The target was the Protein Smg homolog from Gammaproteobacteria.

Target sequence: MYTVEEYRKIDTAGQGFLMFLEQINVLDATTREMVIDRVMDLDAASISLEDLKWVVLMVLFNVPGKETAYAQMEDLIFDEVDGPLH

Starting nanobody, numbered sequentially along the chain: QVQLQESGGGLVQAGGSLRLSCAASGSISSIYSMTWYRQAPGKQREWVATMSSNGLRLYASSVEGRFTLSRDNAKNTVYLQMNSLKPEDTAVYYCNLLDDVGRYWGQGTQVTVSS

The predicted pose of the binder on its target:
């Protein structure tokens, strides 16, 4: 459940994206909370979906043992632009 | 088509500084991000830093506090200011542009940090 302040910064599309990443095991509860914490530390009033994807990638790169999730997330970013599914 | 040109690499002593440039040209659509990666011989490519279209700047923990991104939107150029360089920063540095059409890579610029 997101706080009111988190809802202001991460809109419905962003929240849905994070939920999707958990469904496919790219994020877990710990890394999801790390992503949210980093978003809340940003100076911007809200975050775009494109920027949220980069925050996810940064968190996964910097957490030991998340190399597979990082690779999956990197593929999602690039497949979304280049892949026939999108 | 988008072309990327990295520049600013070279040989520098440990503790020194370099400023890398990544200039984008050609038929540039809506830019999502410009990203620096690096690859040392015999190692996997490593993400270094990303500048988003909205100016969000993200860094790998190994470089945070030492490397700083900036950009010149009039020139479609992103800069990586690298301070307090260490021998482990030695690598070929690549920039990558992601736009709404695809992603593009430059040829790379060599950075060598001597001890």
């Amino acid at each position: 459940m997101y706080t009111v302040e988190e809802y202001r910064k991460i809109d419905t599309a962003g929240q849905g994206f994070l939920m999707f990443l958990e469904q496919i095991n790219v994020l877990d509860a710990t890394t999801r909370e790390m992503v949210i914490d980093r978003v809340m530390d940003l100076d911007a009033a809200s975050i775009s979906l494109e920027d949220l994807k980069w925050v996810v990638l940064m968190v996964l790169f910097n957490v030991p043992g998340k190399e597979t999730a990082y690779a999956q997330m990197e593929d999602l970013i690039f497949d979304e632009v280049d892949g026939p599914l999108h | 088509q988008v072309q990327l040109q990295e520049s600013g690499g070279g040989l520098v002593q440990a503790g020194g500084s370099l400023r890398l440039s990544c200039a984008a040209s050609g038929s540039i659509s809506s830019i999502y991000s410009m990203t620096w990666y690096r690859q040392a011989p015999g190692k996997q490519r490593e993400w270094v830093a990303t500048m988003s279209s909205n100016g969000l700047r993200l860094y790998a923990s190994s470089v945070e506090g030492r490397f700083t991104l900036s950009r010149d939107n009039a020139k479609n150029t992103v800069y990586l200011q690298m301070n307090s360089l260490k021998p482990e920063d030695t690598a070929v540095y690549y920039c990558n542009l992601l736009d709404d059409v695809g992603r593009y890579w430059g040829q790379g610029t060599q950075v060598t940090v001597s001890s």

All structures and effects on binding described here were computed predictions, not measurements.

The first candidate, S52->N + L58->A + R103->K, was predicted to grip the target less firmly than the baseline, which was the starting nanobody. Binder S52 had hydrogen-bonded to target D51, L58 had rested against target W54, V55 and M58, and R103 had leaned on target F78. The variant could not be placed reliably. Alanine may have removed useful hydrophobic surface, but no single mutation could be blamed.

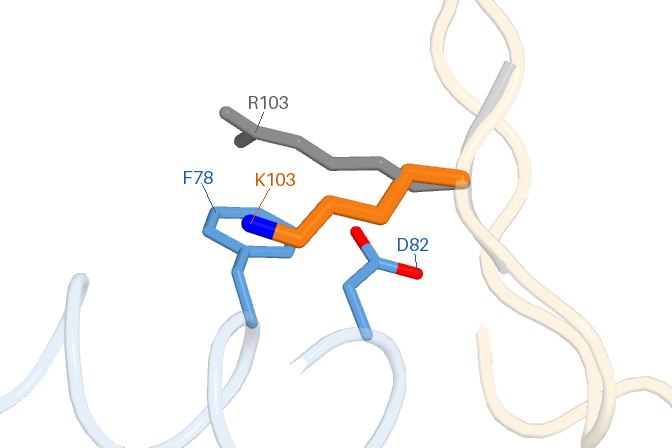
R103->K is overlaid on the earlier pose near target F78 and D82, with the old side chain gray, the new one orange and target residues blue. In every panel, a dashed line is a polar contact in that particular model; the description keeps to bonds found in a majority of the models.

N54->G + R57->K + V101->S made the modelled binder less sticky. Binder N54 had hydrogen-bonded to target D51, whereas R57 had no lasting contact and V101 only grazed target V81. The new pose was uncertain, though glycine's lack of a side chain for that bond offered a possible explanation.

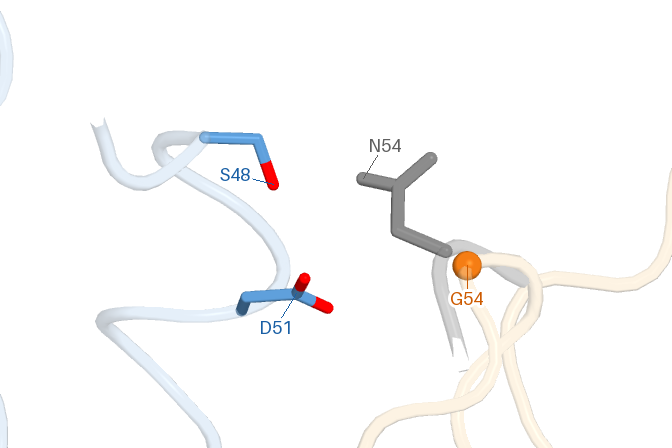
N54->G is shown with target S48 and D51.

Introducing S33->L + S52->A + L98->I loosened predicted binding. Binder S33 had both hydrogen-bonded to and packed against target W54, S52 had bonded to target D51, and L98 had touched target F78. No dependable pose emerged, perhaps because the serine hydroxyls were gone.

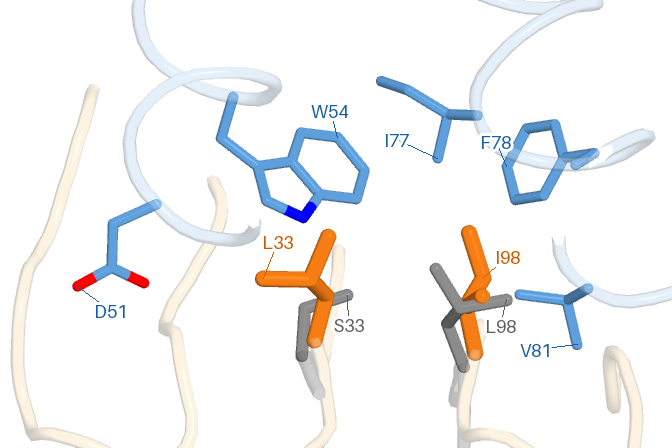
L98->I + S33->L is overlaid on the earlier pose near target W54, I77 and F78.

S52->R + R103->W was computed to be unfavorable. Arginine might seem a natural partner for target D51, and tryptophan for target F78, but neither pairing could be established. The long arginine may not have fitted where serine had reached the aspartate.

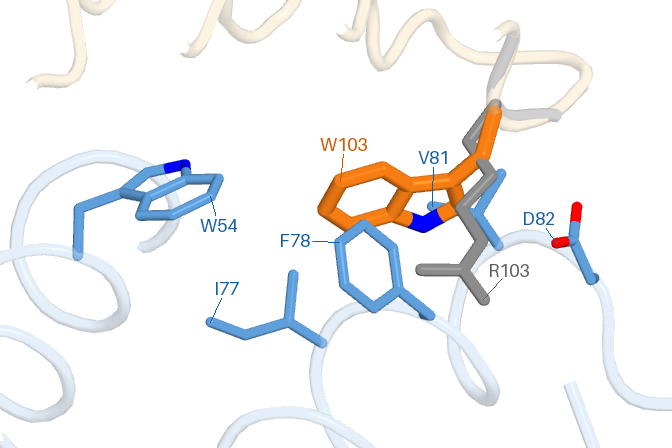
R103->W is overlaid on the earlier pose near target F78, V81 and D82.

For Y32->V + S52->D + L58->Q, the predicted verdict was a less stable complex. Binder Y32 had lain against target E50, and the variant's contacts were unresolved. Aspartate plausibly repelled target D51, while glutamine brought a polar amide to the hydrophobic patch of target W54, V55 and M58.

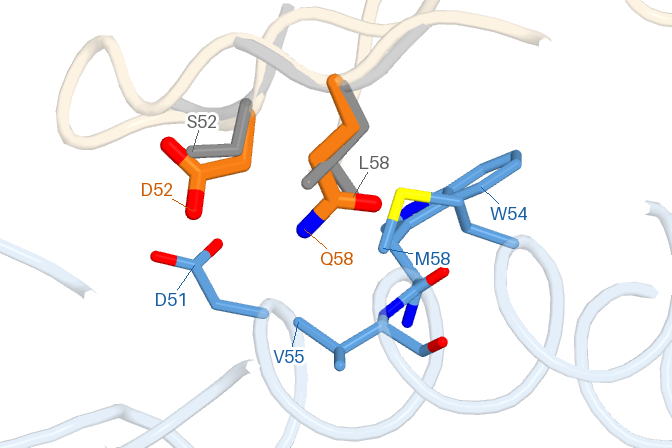
L58->Q + S52->D is overlaid on the earlier pose near target D51, W54, V55 and M58.

The T35->V + L56->A + R103->K candidate was predicted to be a worse binder than the baseline. Binder T35 had only brushed target W54, but L56 had packed against target L42 and D51, and R103 against target F78. Shortening the latter side chains may have cost packing, although there was no reliable pose to check.

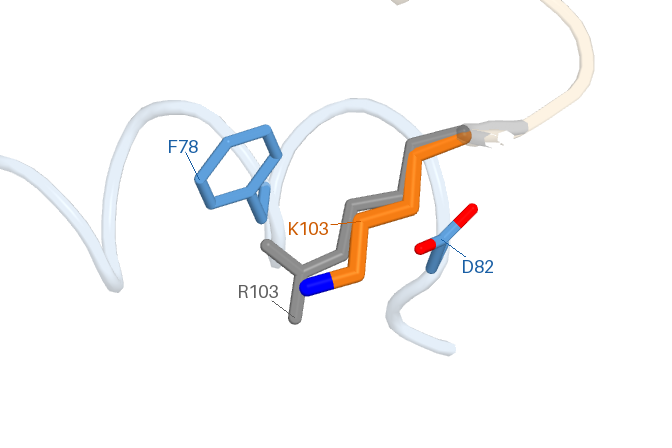
R103->K is overlaid on the earlier pose beside target F78 and D82.

S33->W + L98->M yielded a binder expected to hold the target less firmly. What became of the old contacts with target W54 and F78 was unclear. Like leucine earlier, tryptophan may have been too bulky for binder position 33, though neither was tried alone.

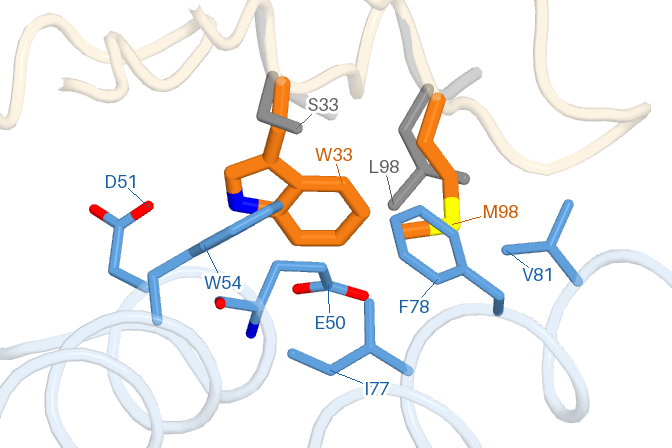
L98->M + S33->W is overlaid on the earlier pose near target W54 and F78.

N54->S rendered the modelled binder stickier, and this candidate became the baseline. Serine kept the hydrogen bond to target D51, while elsewhere binder Y32 lost its packing against target E50. These contacts did not readily explain the gain, but a compact hydroxyl may have met the carboxylate with less strain than the longer amide.

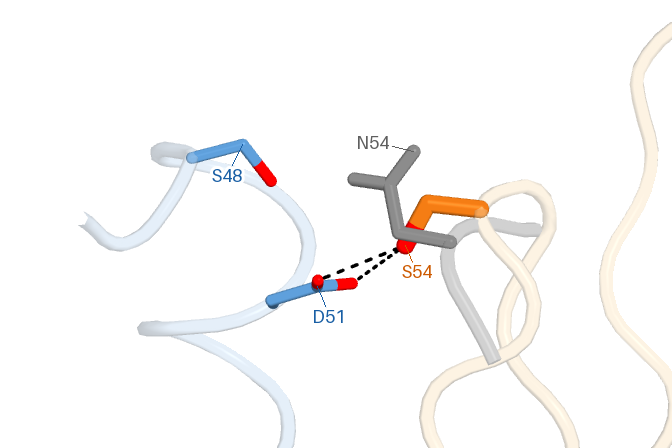
N54->S is shown with target S48 and D51.

With T50->Y + L56->I + R103->L, predicted binding became far looser. The original residues had packed against target W54, the target's L42 and D51, and target F78, respectively. The variant found no convincing placement. Tyrosine could have crowded target W54, though the other mutations also changed the shape of the interface.

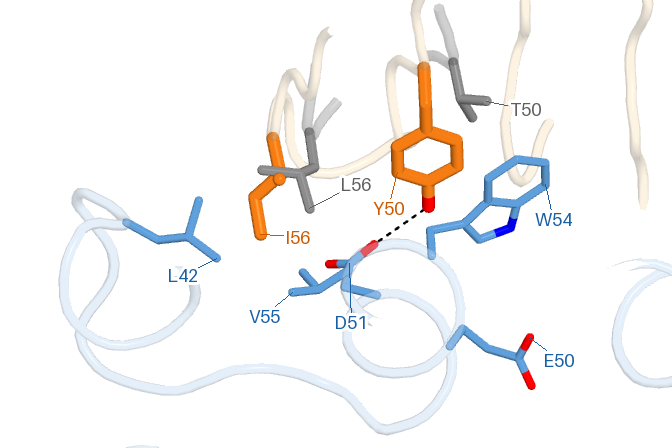
L56->I + T50->Y is shown with target L42, D51 and W54.

S52->Q + L58->F + R103->V was strongly unfavorable in the prediction, and its pose was uncertain. It lengthened the side chain bonded to target D51, enlarged the one against target W54, V55 and M58, and shortened the one on target F78. Any of these could have spoiled the fit.

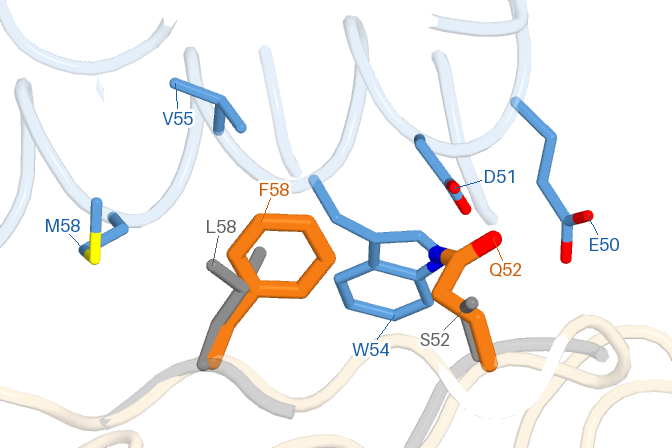
L58->F + S52->Q is overlaid on the earlier pose near target D51, W54, V55 and M58.

L58->W alone was computed to be strongly destabilizing. Leucine had nestled against target W54, V55 and M58, whereas tryptophan left no trustworthy pose. This isolated mutation suggested that hydrophobicity was not enough, since the patch probably lacked room for an indole ring.

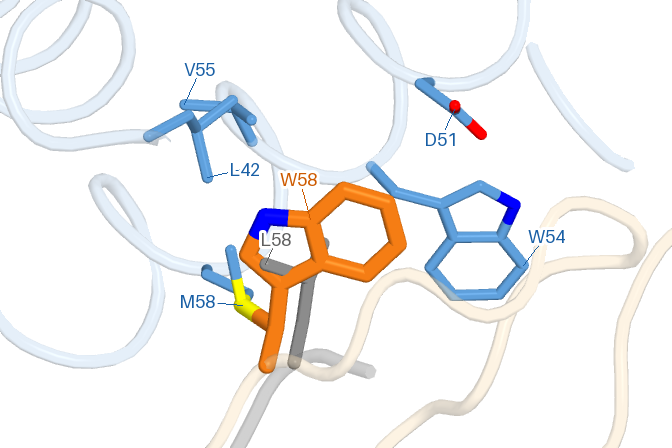
L58->W is shown with target L42, W54, V55 and M58.

The S30->G + Y32->R candidate was predicted to bind about as well as the baseline and was not kept. Binder position 30 made no steady contact either way. Unlike the baseline's tyrosine, R32 packed against target E50 and formed a salt bridge with it, and binder N96 gained contact with target F78. However, binder S53 lost a hydrogen bond to target E50, which may have offset these additions.

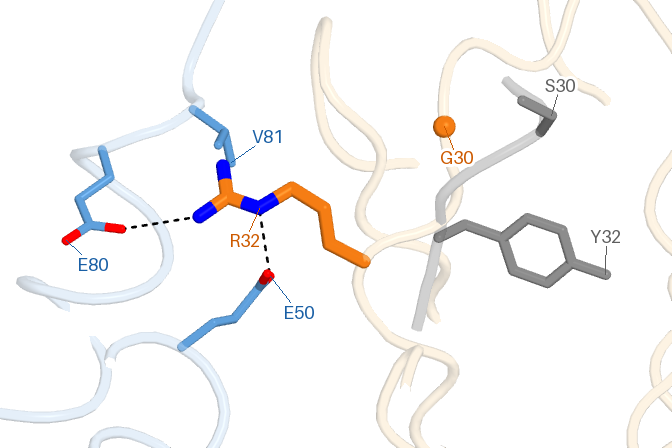
Y32->R + S30->G is shown with target E50, E80 and V81.

Y32->R + T50->V + S52->T gave a firmer predicted grip, and all three mutations joined N54->S in the baseline. Binder R32 again formed a salt bridge with target E50 as binder S53 lost its bond there. Binder V50 packed against target W54 as threonine had, while T52 preserved the hydrogen bond to target D51 and added packing against that tryptophan. Because the previous arginine candidate had been neutral, the extra nonpolar surface around target W54 was a plausible contributor, though it was not isolated.

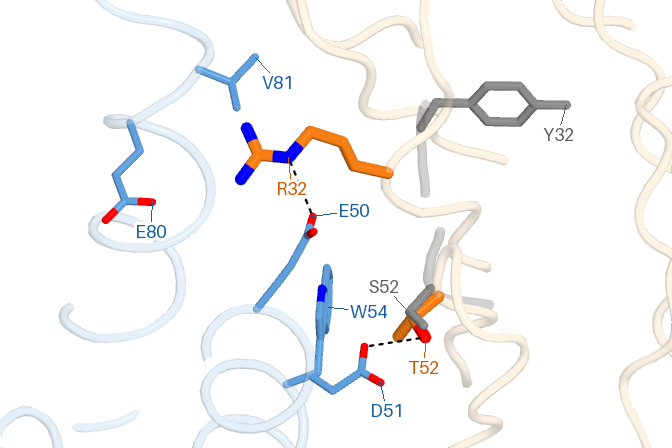
S52->T + Y32->R is shown with target E50, D51 and W54.

R57->T + Y59->F made the binder stickier in the prediction, and both mutations were carried forward. Binder position 57 had no lasting contact before or after, and either ring at position 59 only skimmed target M58 and N62. The contacts did not explain this improvement.

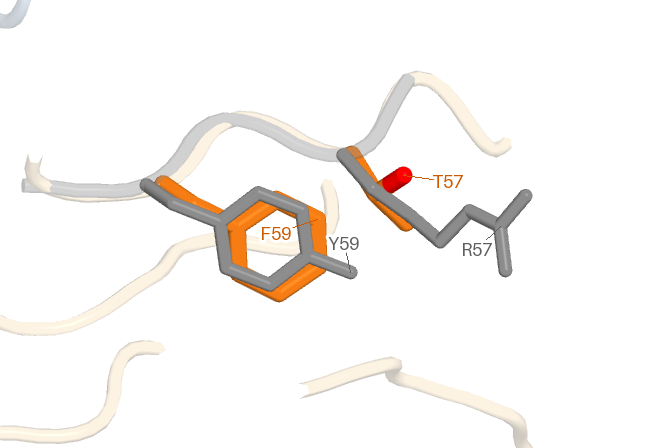
Y59->F + R57->T is shown with no target residue close enough to draw.

Introducing S33->L + S54->P + L56->G led to far looser computed binding, with no credible pose. Binder S33 had packed against target W54, S54 had bonded to target D51, and L56 had covered target L42 and D51. Proline removed a hydrogen-bond donor and glycine a packing side chain, and together they may have reshaped the CDR2 loop.

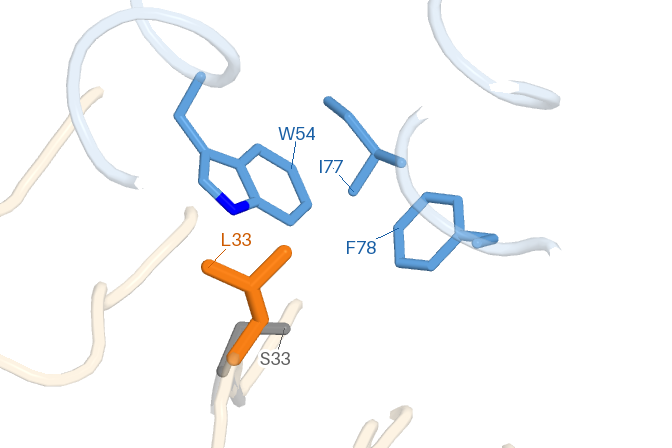
S33->L is overlaid on the earlier pose near target W54, I77 and F78.

L58->S + L98->P was predicted to be highly unfavorable. The leucines had served separate hydrophobic areas, one at target W54, V55 and M58 and the other at target F78. The new contacts were unresolved, but a small polar serine and a backbone-constraining proline were probably poor substitutes.

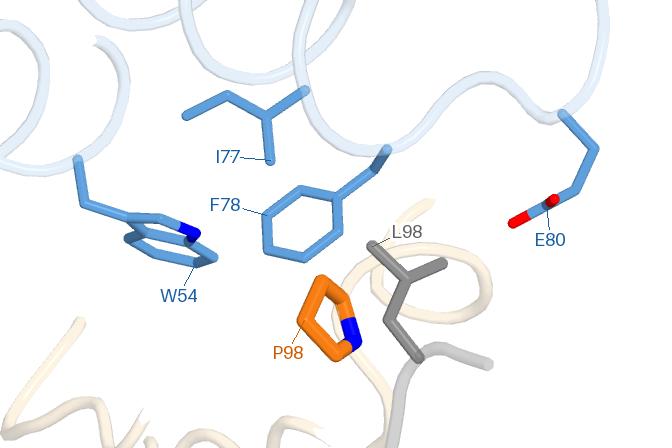
L98->P is overlaid on the earlier pose near target W54, I77 and F78.

For T52->N, the computed verdict was destabilizing. Threonine had hydrogen-bonded to target D51 and packed against both it and target W54. Asparagine kept that bond and added one to the tryptophan, but lost the packing against the aspartate. A close fit seemed to matter more here than an additional hydrogen bond.

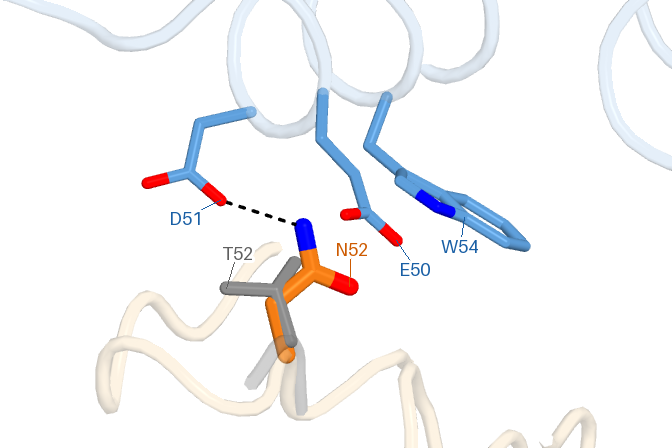
T52->N is shown with target E50, D51 and W54.

The S29->T candidate was expected to be about as good a binder as the baseline, which stayed unchanged. Neither side chain at this CDR1 position made steady contact with the target, so the added methyl group presumably had little to act on.

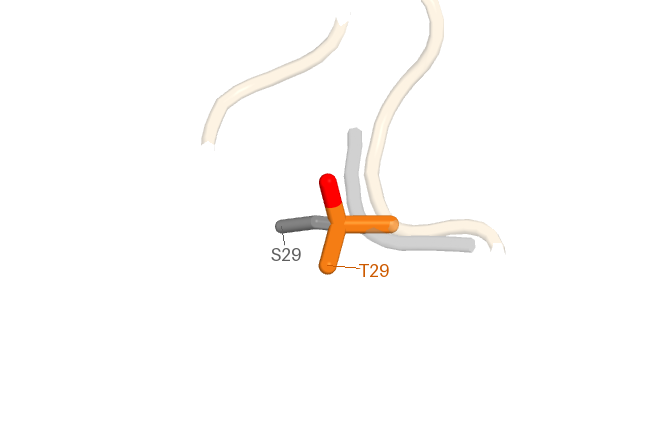
S29->T is shown with no target residue close enough to draw.

S29->T + L58->V yielded a binder predicted to grip about as firmly as the baseline, and it was not adopted. Valine retained target V55 and M58 but exchanged target W54 for L42 as the pose shifted. Binder Y37 and R45 replaced E46 and A60 against target F61, binder W47 reached target W54, and Y37 lost its hydrogen bond to target E74. This rearrangement may have compensated for the smaller side chain.

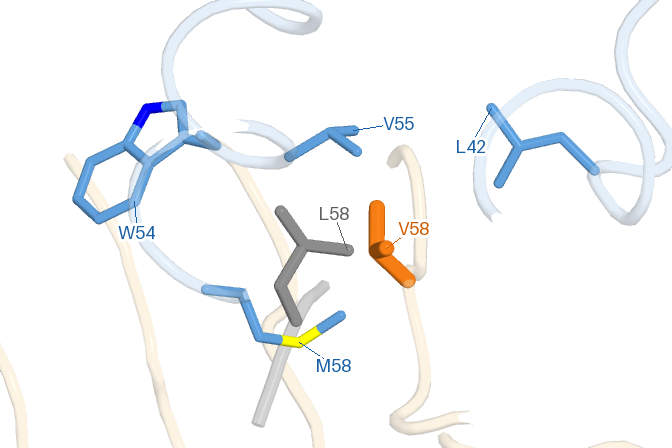
L58->V is shown with target L42, W54, V55 and M58.

The best design overall carried Y32->R + T50->V + S52->T + N54->S + R57->T + Y59->F. It was predicted to bind far better than the starting nanobody, with moderate confidence in its modelled interface.

Final sequence: QVQLQESGGGLVQAGGSLRLSCAASGSISSIRSMTWYRQAPGKQREWVAVMTSSGLTLFASSVEGRFTLSRDNAKNTVYLQMNSLKPEDTAVYYCNLLDDVGRYWGQGTQVTVSS

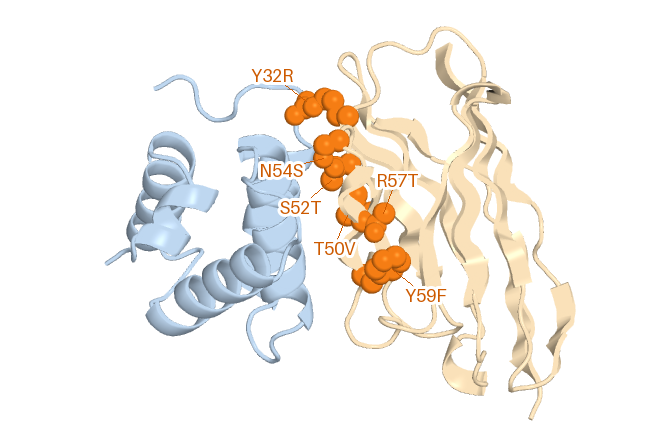
The whole final complex is shown with the target pale blue, the binder pale orange and the side chains that differ from the start as orange spheres.

The predictions favored a binder that covered target W54, V55 and M58 with modestly sized side chains. Binder position 58 suited leucine or valine but not tryptophan, and binder S33 and V50 also lay against target W54. Target D51 was best served by small hydroxyl residues, binder T52 and S54, with L56 packing alongside. Binder R32 paired with target E50, although that salt bridge showed no clear benefit of its own.

Around this center, binder L98 and R103 covered target F78. The framework also took part, with binder E46, W47 and A60 against target F61, and polar links from binder Y37, S61 and E64 to target E74, N62 and R38, respectively. The predictions argued against bulky residues at binder positions 33, 50 and 58, longer or charged ones at 52, trimming 56 or 58 to a very small residue, and proline at 54 or 98. Most of these warnings came from combined mutations, so the firmest were those against tryptophan at 58 and asparagine at 52.